The surface that the binder covered on the target, a HicB family protein from Alphaproteobacteria, was made of a β-sheet edge, a neighbouring helix and the loops around them. It was rich in acidic side chains, with hydrophobic residues and a few arginines among them.

Target sequence, possibly a single domain of the protein: MTTSLEYMGCTGSVEFSAEDGVFHGRLLAIRDLVTYEADDRHGLTAAFREAVDDYLALVGEDTQRPHDGATSNDAADTS

Starting minibinder, 78 residues long: SVNTYFHAMTAEEIIRVIARMEGAEELARELRERVRGFRSMSLEEKKRVLEEMARDIRRFFRRLFGPRFKRFRMTVRL

Structure prediction before any mutation:
């Protein structure tokens, strides 16, 4: 039995942490680390798809020459 | 609701963000120890260390924000 998610050519893992009460995973077979998580299984699928969309956009920018206003890094802050 | 994303960052950049947060001094110290020698680690070891780092950061945010904390996501360029 295989537990994984697939979207836009990307594959992601599915894990549950009983200690933290959270579903989580990471994209597989890529160099970078891309993680996602959610409180339930349906939310995990949504978080995975969002992570894939963001990652594909990110690597699409990397395969183009860097240009003014085309590259950025973000840090998420919480209040 | 509180969501936390570290997008397209290095481990060092993430740790610097964490280190500026009030009450995160011990976490930041622990994260720096966890990434000691990171540059010389294999890719798989780097990922394992980063996943442990993500778990520690998630736990810190969950303690800080309680039920308001909903989601943690991290993208690290390697």
């Amino acid at each position: 039995m295989t537990t994984s998610l697939e979207y836009m050519g990307c594959t992601g893992s599915v894990e549950f942490s009983a200690e933290d009460g959270v579903f989580h995973g990471r994209l597989l077979a890529i160099r970078d680390l891309v993680t996602y998580e959610a409180d339930d299984r349906h939310g995990l699928t949504a978080a995975f798809r969002e992570a894939v969309d963001d990652y594909l956009a990110l690597v699409g920018e990397d395969t183009q020459r860097p240009h003014d206003g085309a590259t950025s890094n973000d840090a998420a802050d919480t209040s | 609701s509180v969501n936390t994303y570290f997008h397209a960052m290095t481990a060092e950049e993430i740790i610097r963000v964490i280190a500026r947060m009030e009450g995160a001094e011990e976490l930041a110290r622990e994260l720096r120890e966890r990434v000691r020698g990171f540059r010389s680690m294999s890719l798989e070891e780097k990922k394992r260390v980063l996943e442990e780092m993500a778990r520690d950061i998630r736990r810190f945010f969950r303690r800080l924000f309680g039920p308001r904390f909903k989601r943690f996501r991290m993208t690290v360029r390697l």

All structures and binding effects described here came from model predictions, so experiments might show something different.

At the start, the binder's second strand paired with the target's sheet, binder M74 and V76 forming backbone hydrogen bonds with target T35 and L33. The binder's third helix lay across the sheet, and its first strand approached the target's helix. Each trial applied one or more binder mutations to the best design so far.

Trial 1 combined A to R at position 8, E to R at position 51 and R to K at position 58, and predicted affinity decreased. Binder R8 gained salt bridges to target D32 and D62, while K58 kept those to target D20 and E37 but lost contact with V22. At position 51, attraction to target R26 gave way to like charges close together. That repulsion was a plausible cost, although the pose also shifted and no mutation was tested alone.

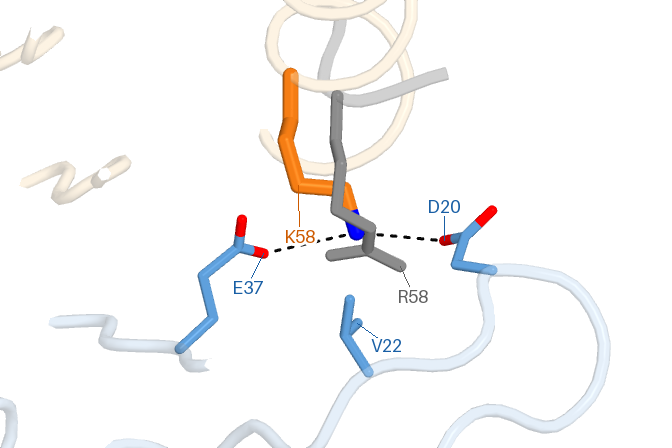
R to K at position 58, with the old side chain in gray, the new one in orange and target D20, V22 and E37 in blue. In every panel, a dashed line is a polar contact in that particular model; a bond that most other predictions lack is treated as absent in the text.

In trial 2, R to L at position 68 left computed binding about the same. Neither side chain made lasting contact with the target from this loop, which probably explained the tolerance. The starting design was retained.

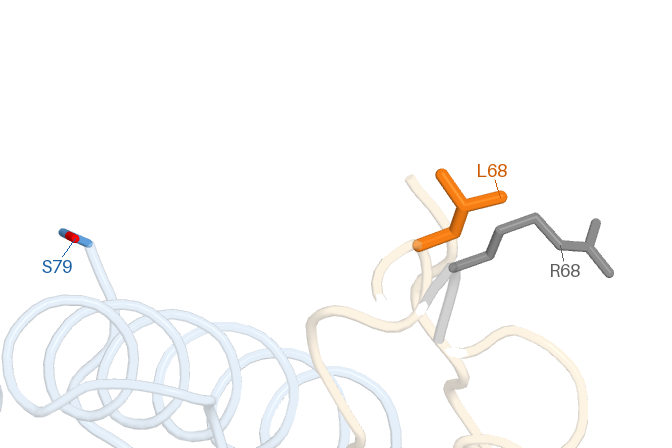
R to L at position 68, shown with target S79.

Trial 3 changed R to D at position 77, and predicted affinity was far lower. Binder R77 had formed salt bridges with target D32 and D62 while resting against L58. The short aspartate lost all of this and placed a negative charge beside target D32, apparently turning attraction into repulsion.

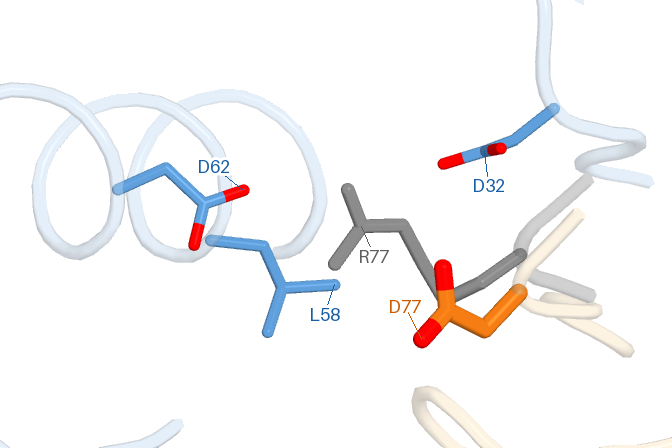
R to D at position 77 among target D32, L58 and D62.

With R to H at position 58 in trial 4, computed binding went up. On the binder's third helix, histidine gave up arginine's salt bridges to target D20 and E37, but stayed against V22 and E37 and hydrogen-bonded to the latter. Nearby, binder R55 gained contact with target H24. A compact polar ring may have suited this stretch of sheet, given its neighbours at the time. H58 was carried forward.

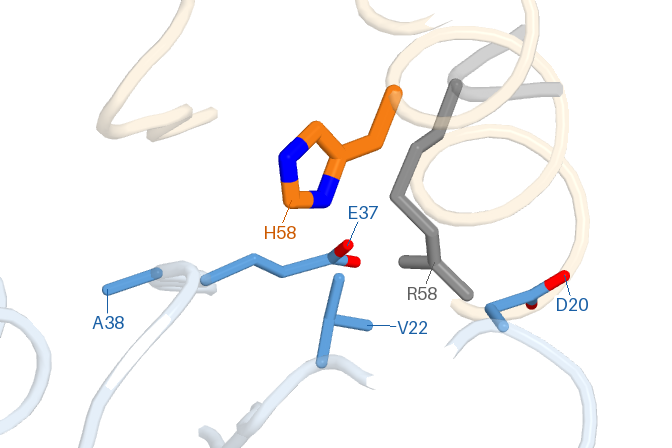
R to H at position 58 beside target D20, V22, E37 and A38.

Trial 5 introduced F to E at position 69, and predicted affinity increased. The phenylalanine in this binder loop had only grazed target D39, and the glutamate found no regular partner. Elsewhere, binder K47 lost a hydrogen bond to the backbone of target R31, and binder H58 lost contact with target V22. The contacts did not explain the gain, but E69 joined H58 in the best design so far.

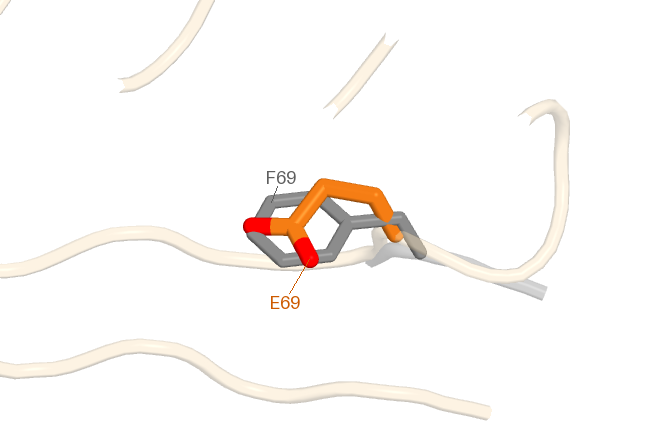
F to E at position 69, with no target residue near enough to draw.

After R to Q at position 73 in trial 6, predicted affinity was essentially unchanged. Glutamine on the binder's second strand lost the salt bridges to target E50 and D54 but still lay against Y36, A47 and E50. Covering this patch may have mattered more than charge, or new contacts, such as binder Y5 with target E50, may have compensated. The mutation was not kept.

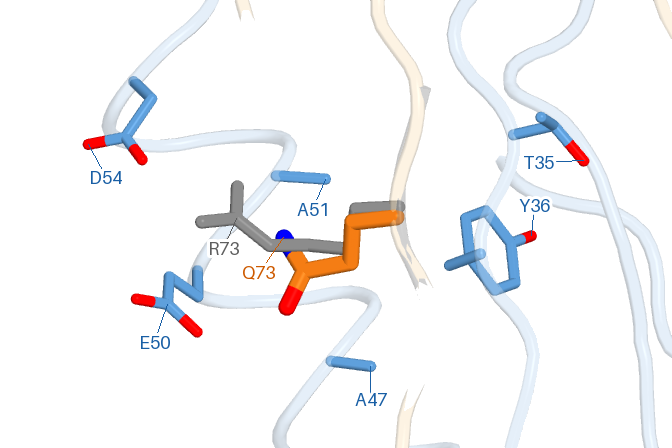
R to Q at position 73 facing target Y36, A47, E50, A51 and D54.

Trial 7 tested M to S at position 9, and computed binding went down. Methionine in this binder loop had brushed target S72 and N73, whereas serine brushed G69. The adjacent binder A8 also lost contact with target L58. The larger side chain perhaps helped position the loop, since its own contacts seemed too faint to account for the result.

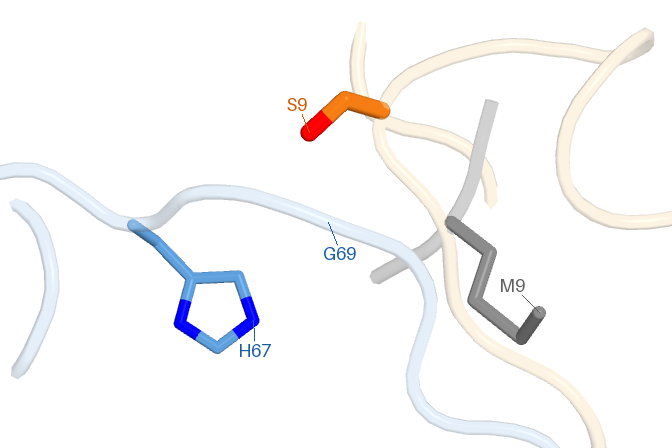
M to S at position 9 near target H67 and G69, with the old binder laid onto the new pose.

In trial 8, the mutation was R to H at position 77, and predicted affinity decreased sharply. Histidine hydrogen-bonded to target D32 and touched L58 and P66, but the salt bridges to D32 and D62 were gone. Histidine is shorter than arginine and mostly uncharged at neutral pH. Together with trial 3, this suggested that the site called for a long, positive side chain, and that merely avoiding a negative one was insufficient.

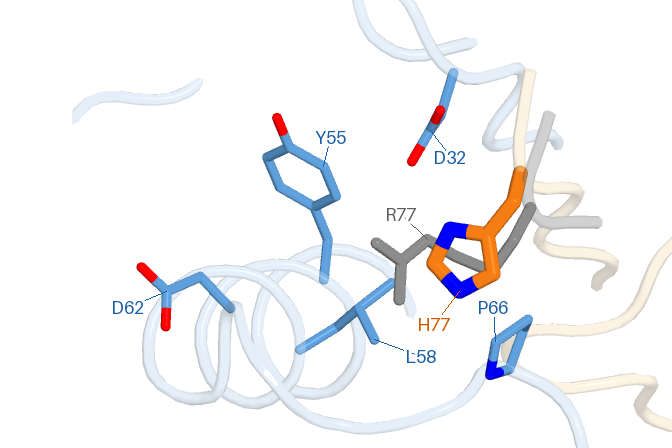
R to H at position 77 with target D32, Y55, L58, D62 and P66.

For trial 9, H to Y at position 7 gave lower predicted affinity. Tyrosine on the binder's first strand preserved histidine's contacts with target D54 and L58 and added a hydrogen bond to the backbone of D54. Nothing in these contacts accounted for the decline, a reminder that an extra hydrogen bond need not be a net benefit.

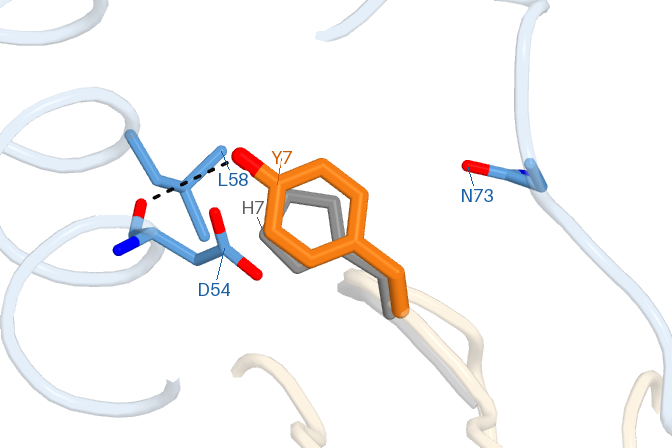
H to Y at position 7 next to target D54, L58 and N73.

Trial 10 changed F to N at position 6, and computed binding held roughly steady. Phenylalanine on the first strand had leaned on target A75, while asparagine only skimmed L58, S72 and N73. The pose shifted, with binder H7 and A8 leaving the target's helix and binder E44 gaining a salt bridge to target R26. Losses and gains may have cancelled, and the binder kept F6.

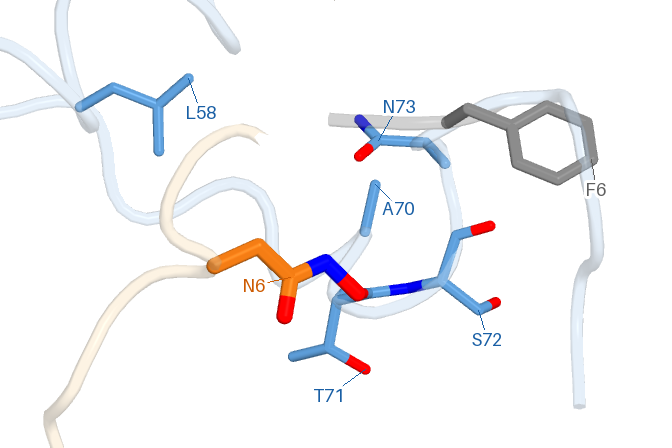
F to N at position 6 near target L58, S72 and N73, with the old binder laid onto the new pose.

Trial 11 brought together S to R at position 40, A to H at position 54 and E to F at position 69, and predicted affinity was higher. On the binder's third helix, A54 had scarcely reached target T35 and E37, whereas H54 fitted against them and hydrogen-bonded to them. In the binder's loops, R40 had no persistent target partner, like the serine before it, and the restored F69 only grazed target E37. Binder K70 lost a backbone hydrogen bond with target D39.

The histidine offered the most visible explanation, but its share could not be separated from that of the other mutations. All three were carried forward alongside H58.

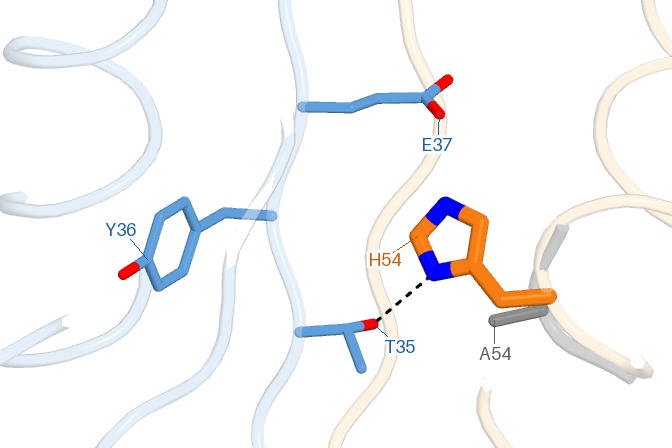
A to H at position 54 opposite target T35, Y36 and E37.

When trial 12 changed F to R at position 69, computed binding went down. In place of a faint contact with target E37, arginine made a salt bridge to target D39 and a hydrogen bond to the backbone of G21. However, binder M9 lost contact with target N73, as did binder R71 with target E37. Since glutamate had earlier outperformed phenylalanine here, positive charge may have been unwelcome in this already basic binder loop.

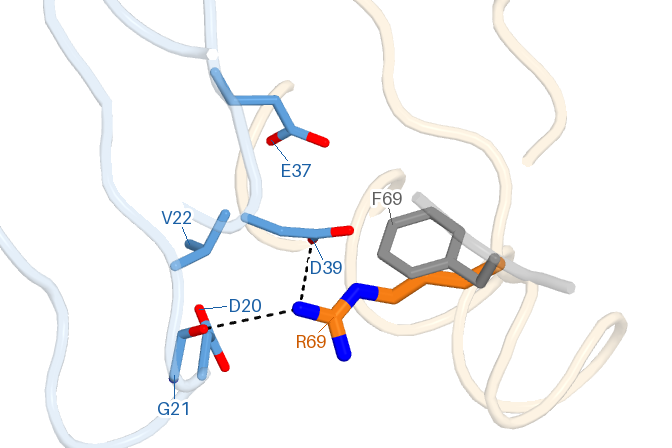
F to R at position 69 with target D20, G21, V22, E37 and D39.

Trial 13, H to R at position 58, made little difference to predicted affinity. Arginine regained its salt bridges to target D20 and E37, but binder R55 lost its own to the same residues, and binder H54 sat less closely against target E37. These helix neighbours seemed to compete for the same acidic partners. H58 stayed, although its advantage in trial 4 apparently depended on the surrounding sequence.

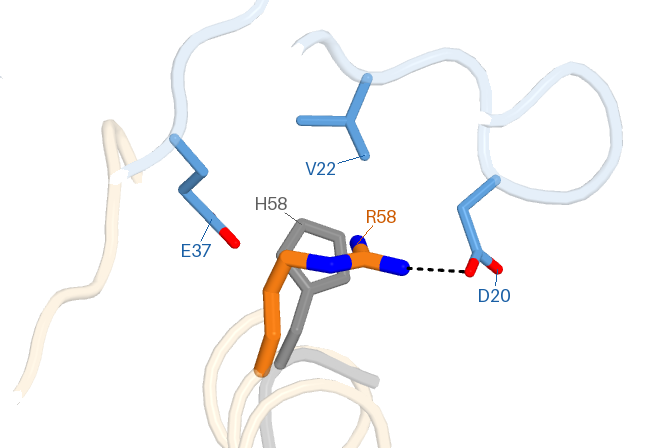
H to R at position 58 beside target D20, V22 and E37.

Trial 14 combined N to Y at position 3, H to A at position 54 and T to I at position 75, and computed binding went down steeply. Binder Y3 lost asparagine's faint contacts with target D77 and T78, and binder A54 lacked histidine's hydrogen bonds to target T35 and E37. On the pairing strand, I75 kept contact with target V34 and also reached target D54 and Y55, and the pose shifted. A cost from removing the histidine would agree with trial 11, but either of the other mutations could have contributed.

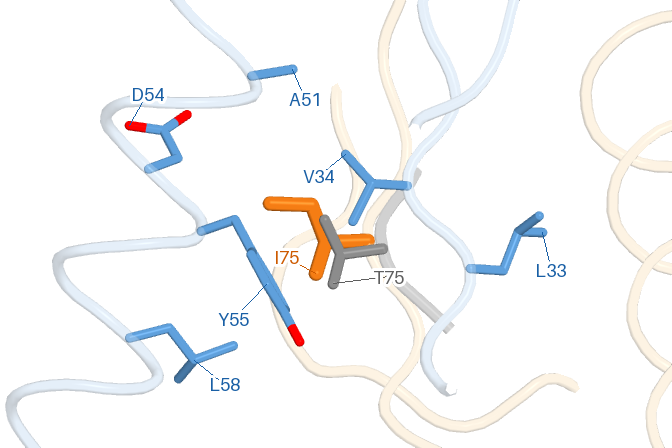
T to I at position 75 among target L33, V34, A51, D54, Y55 and L58.

With K to R at position 70 in trial 15, predicted affinity stayed about level. Either residue in this binder loop made only glancing contact with target D39, so charge and contacts were both preserved. The lysine remained.

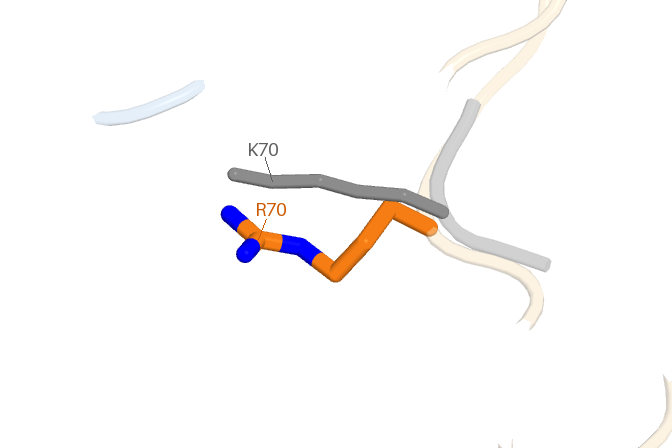
K to R at position 70, with no target residue close enough to show.

In trial 16, Y to E at position 5 left computed binding much as it was. Tyrosine on the first strand had rested against target D77, while glutamate sat near the like charge of target D54. Binder R73 drew away from target Y36, E50 and A51, but binder H58 met target V22 and binder R62 hydrogen-bonded to the backbone of target D20. These changes possibly offset one another, and the mutation was not adopted.

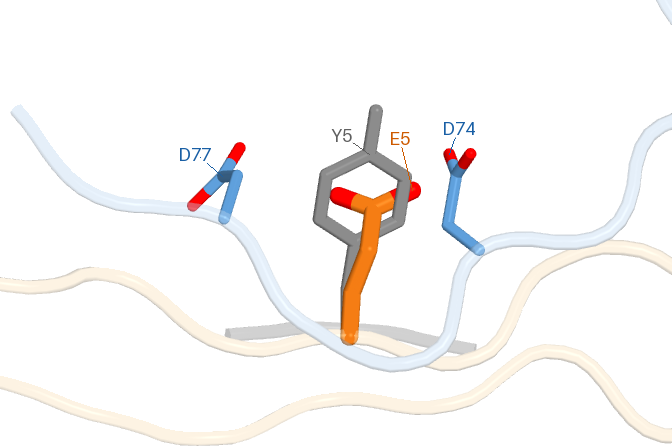
Y to E at position 5, shown with target D74 and D77.

Trial 17 made the mutation M to F at position 74, and predicted affinity was much lower. The backbone at this strand position kept its hydrogen bonds to target T35. Elsewhere, binder K47 lost contact with target L33, and binder R55 and R71 lost their interactions with target E37, although other contacts appeared. The rigid ring may have fitted less well than flexible methionine and disturbed its neighbours, but the contacts did not clearly explain so large a loss.

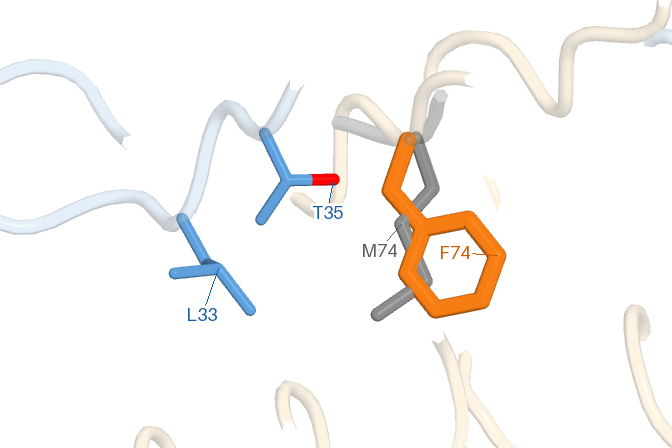
M to F at position 74 next to target L33 and T35.

The best design overall came from trial 11, with far higher predicted affinity than the start and a confidently modelled interface. It carried S to R at position 40, A to H at position 54 and R to H at position 58, while position 69 had returned to its original F.

Final sequence: SVNTYFHAMTAEEIIRVIARMEGAEELARELRERVRGFRRMSLEEKKRVLEEMHRDIHRFFRRLFGPRFKRFRMTVRL

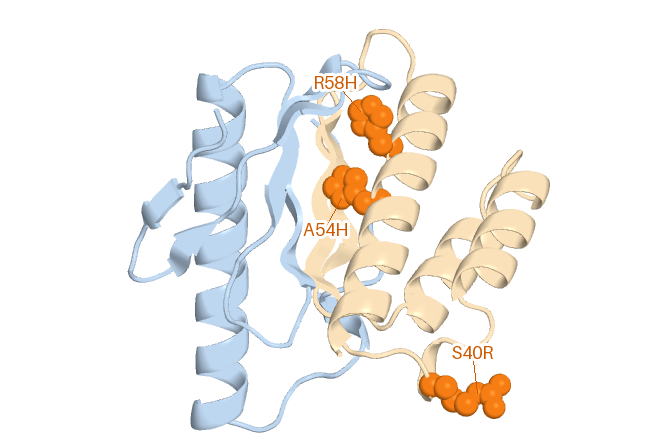
The whole final complex, with the target in pale blue, the binder in pale orange and the side chains that differ from the start as orange spheres.

Taken together, the predictions favored a binder that paired its backbone at positions 74 and 76 with target T35 and L33, with methionine much preferred to phenylalanine at 74. The clearest side-chain requirement was binder R77, whose length and positive charge suited target D32 and D62. On the third helix, the favored design offered hydrogen-bonding histidines at positions 54 and 58 to the patch around target T35 and E37, although H54 was never tested alone and arginine later served about equally at 58. It also kept binder E51 opposite target R26, and binder H7 and M9 at the other side of the interface.

The predictions argued against aspartate or histidine at binder position 77, phenylalanine at 74, tyrosine at 7, serine at 9 and arginine at 69, and less certainly against a positive charge facing target R26. Positions 5, 6, 68, 70 and 73 tolerated the mutations tried. Even on this acidic surface, adding a salt bridge did not reliably raise predicted affinity, and the value of a charge appeared to depend on where it sat and which neighbouring contacts it displaced.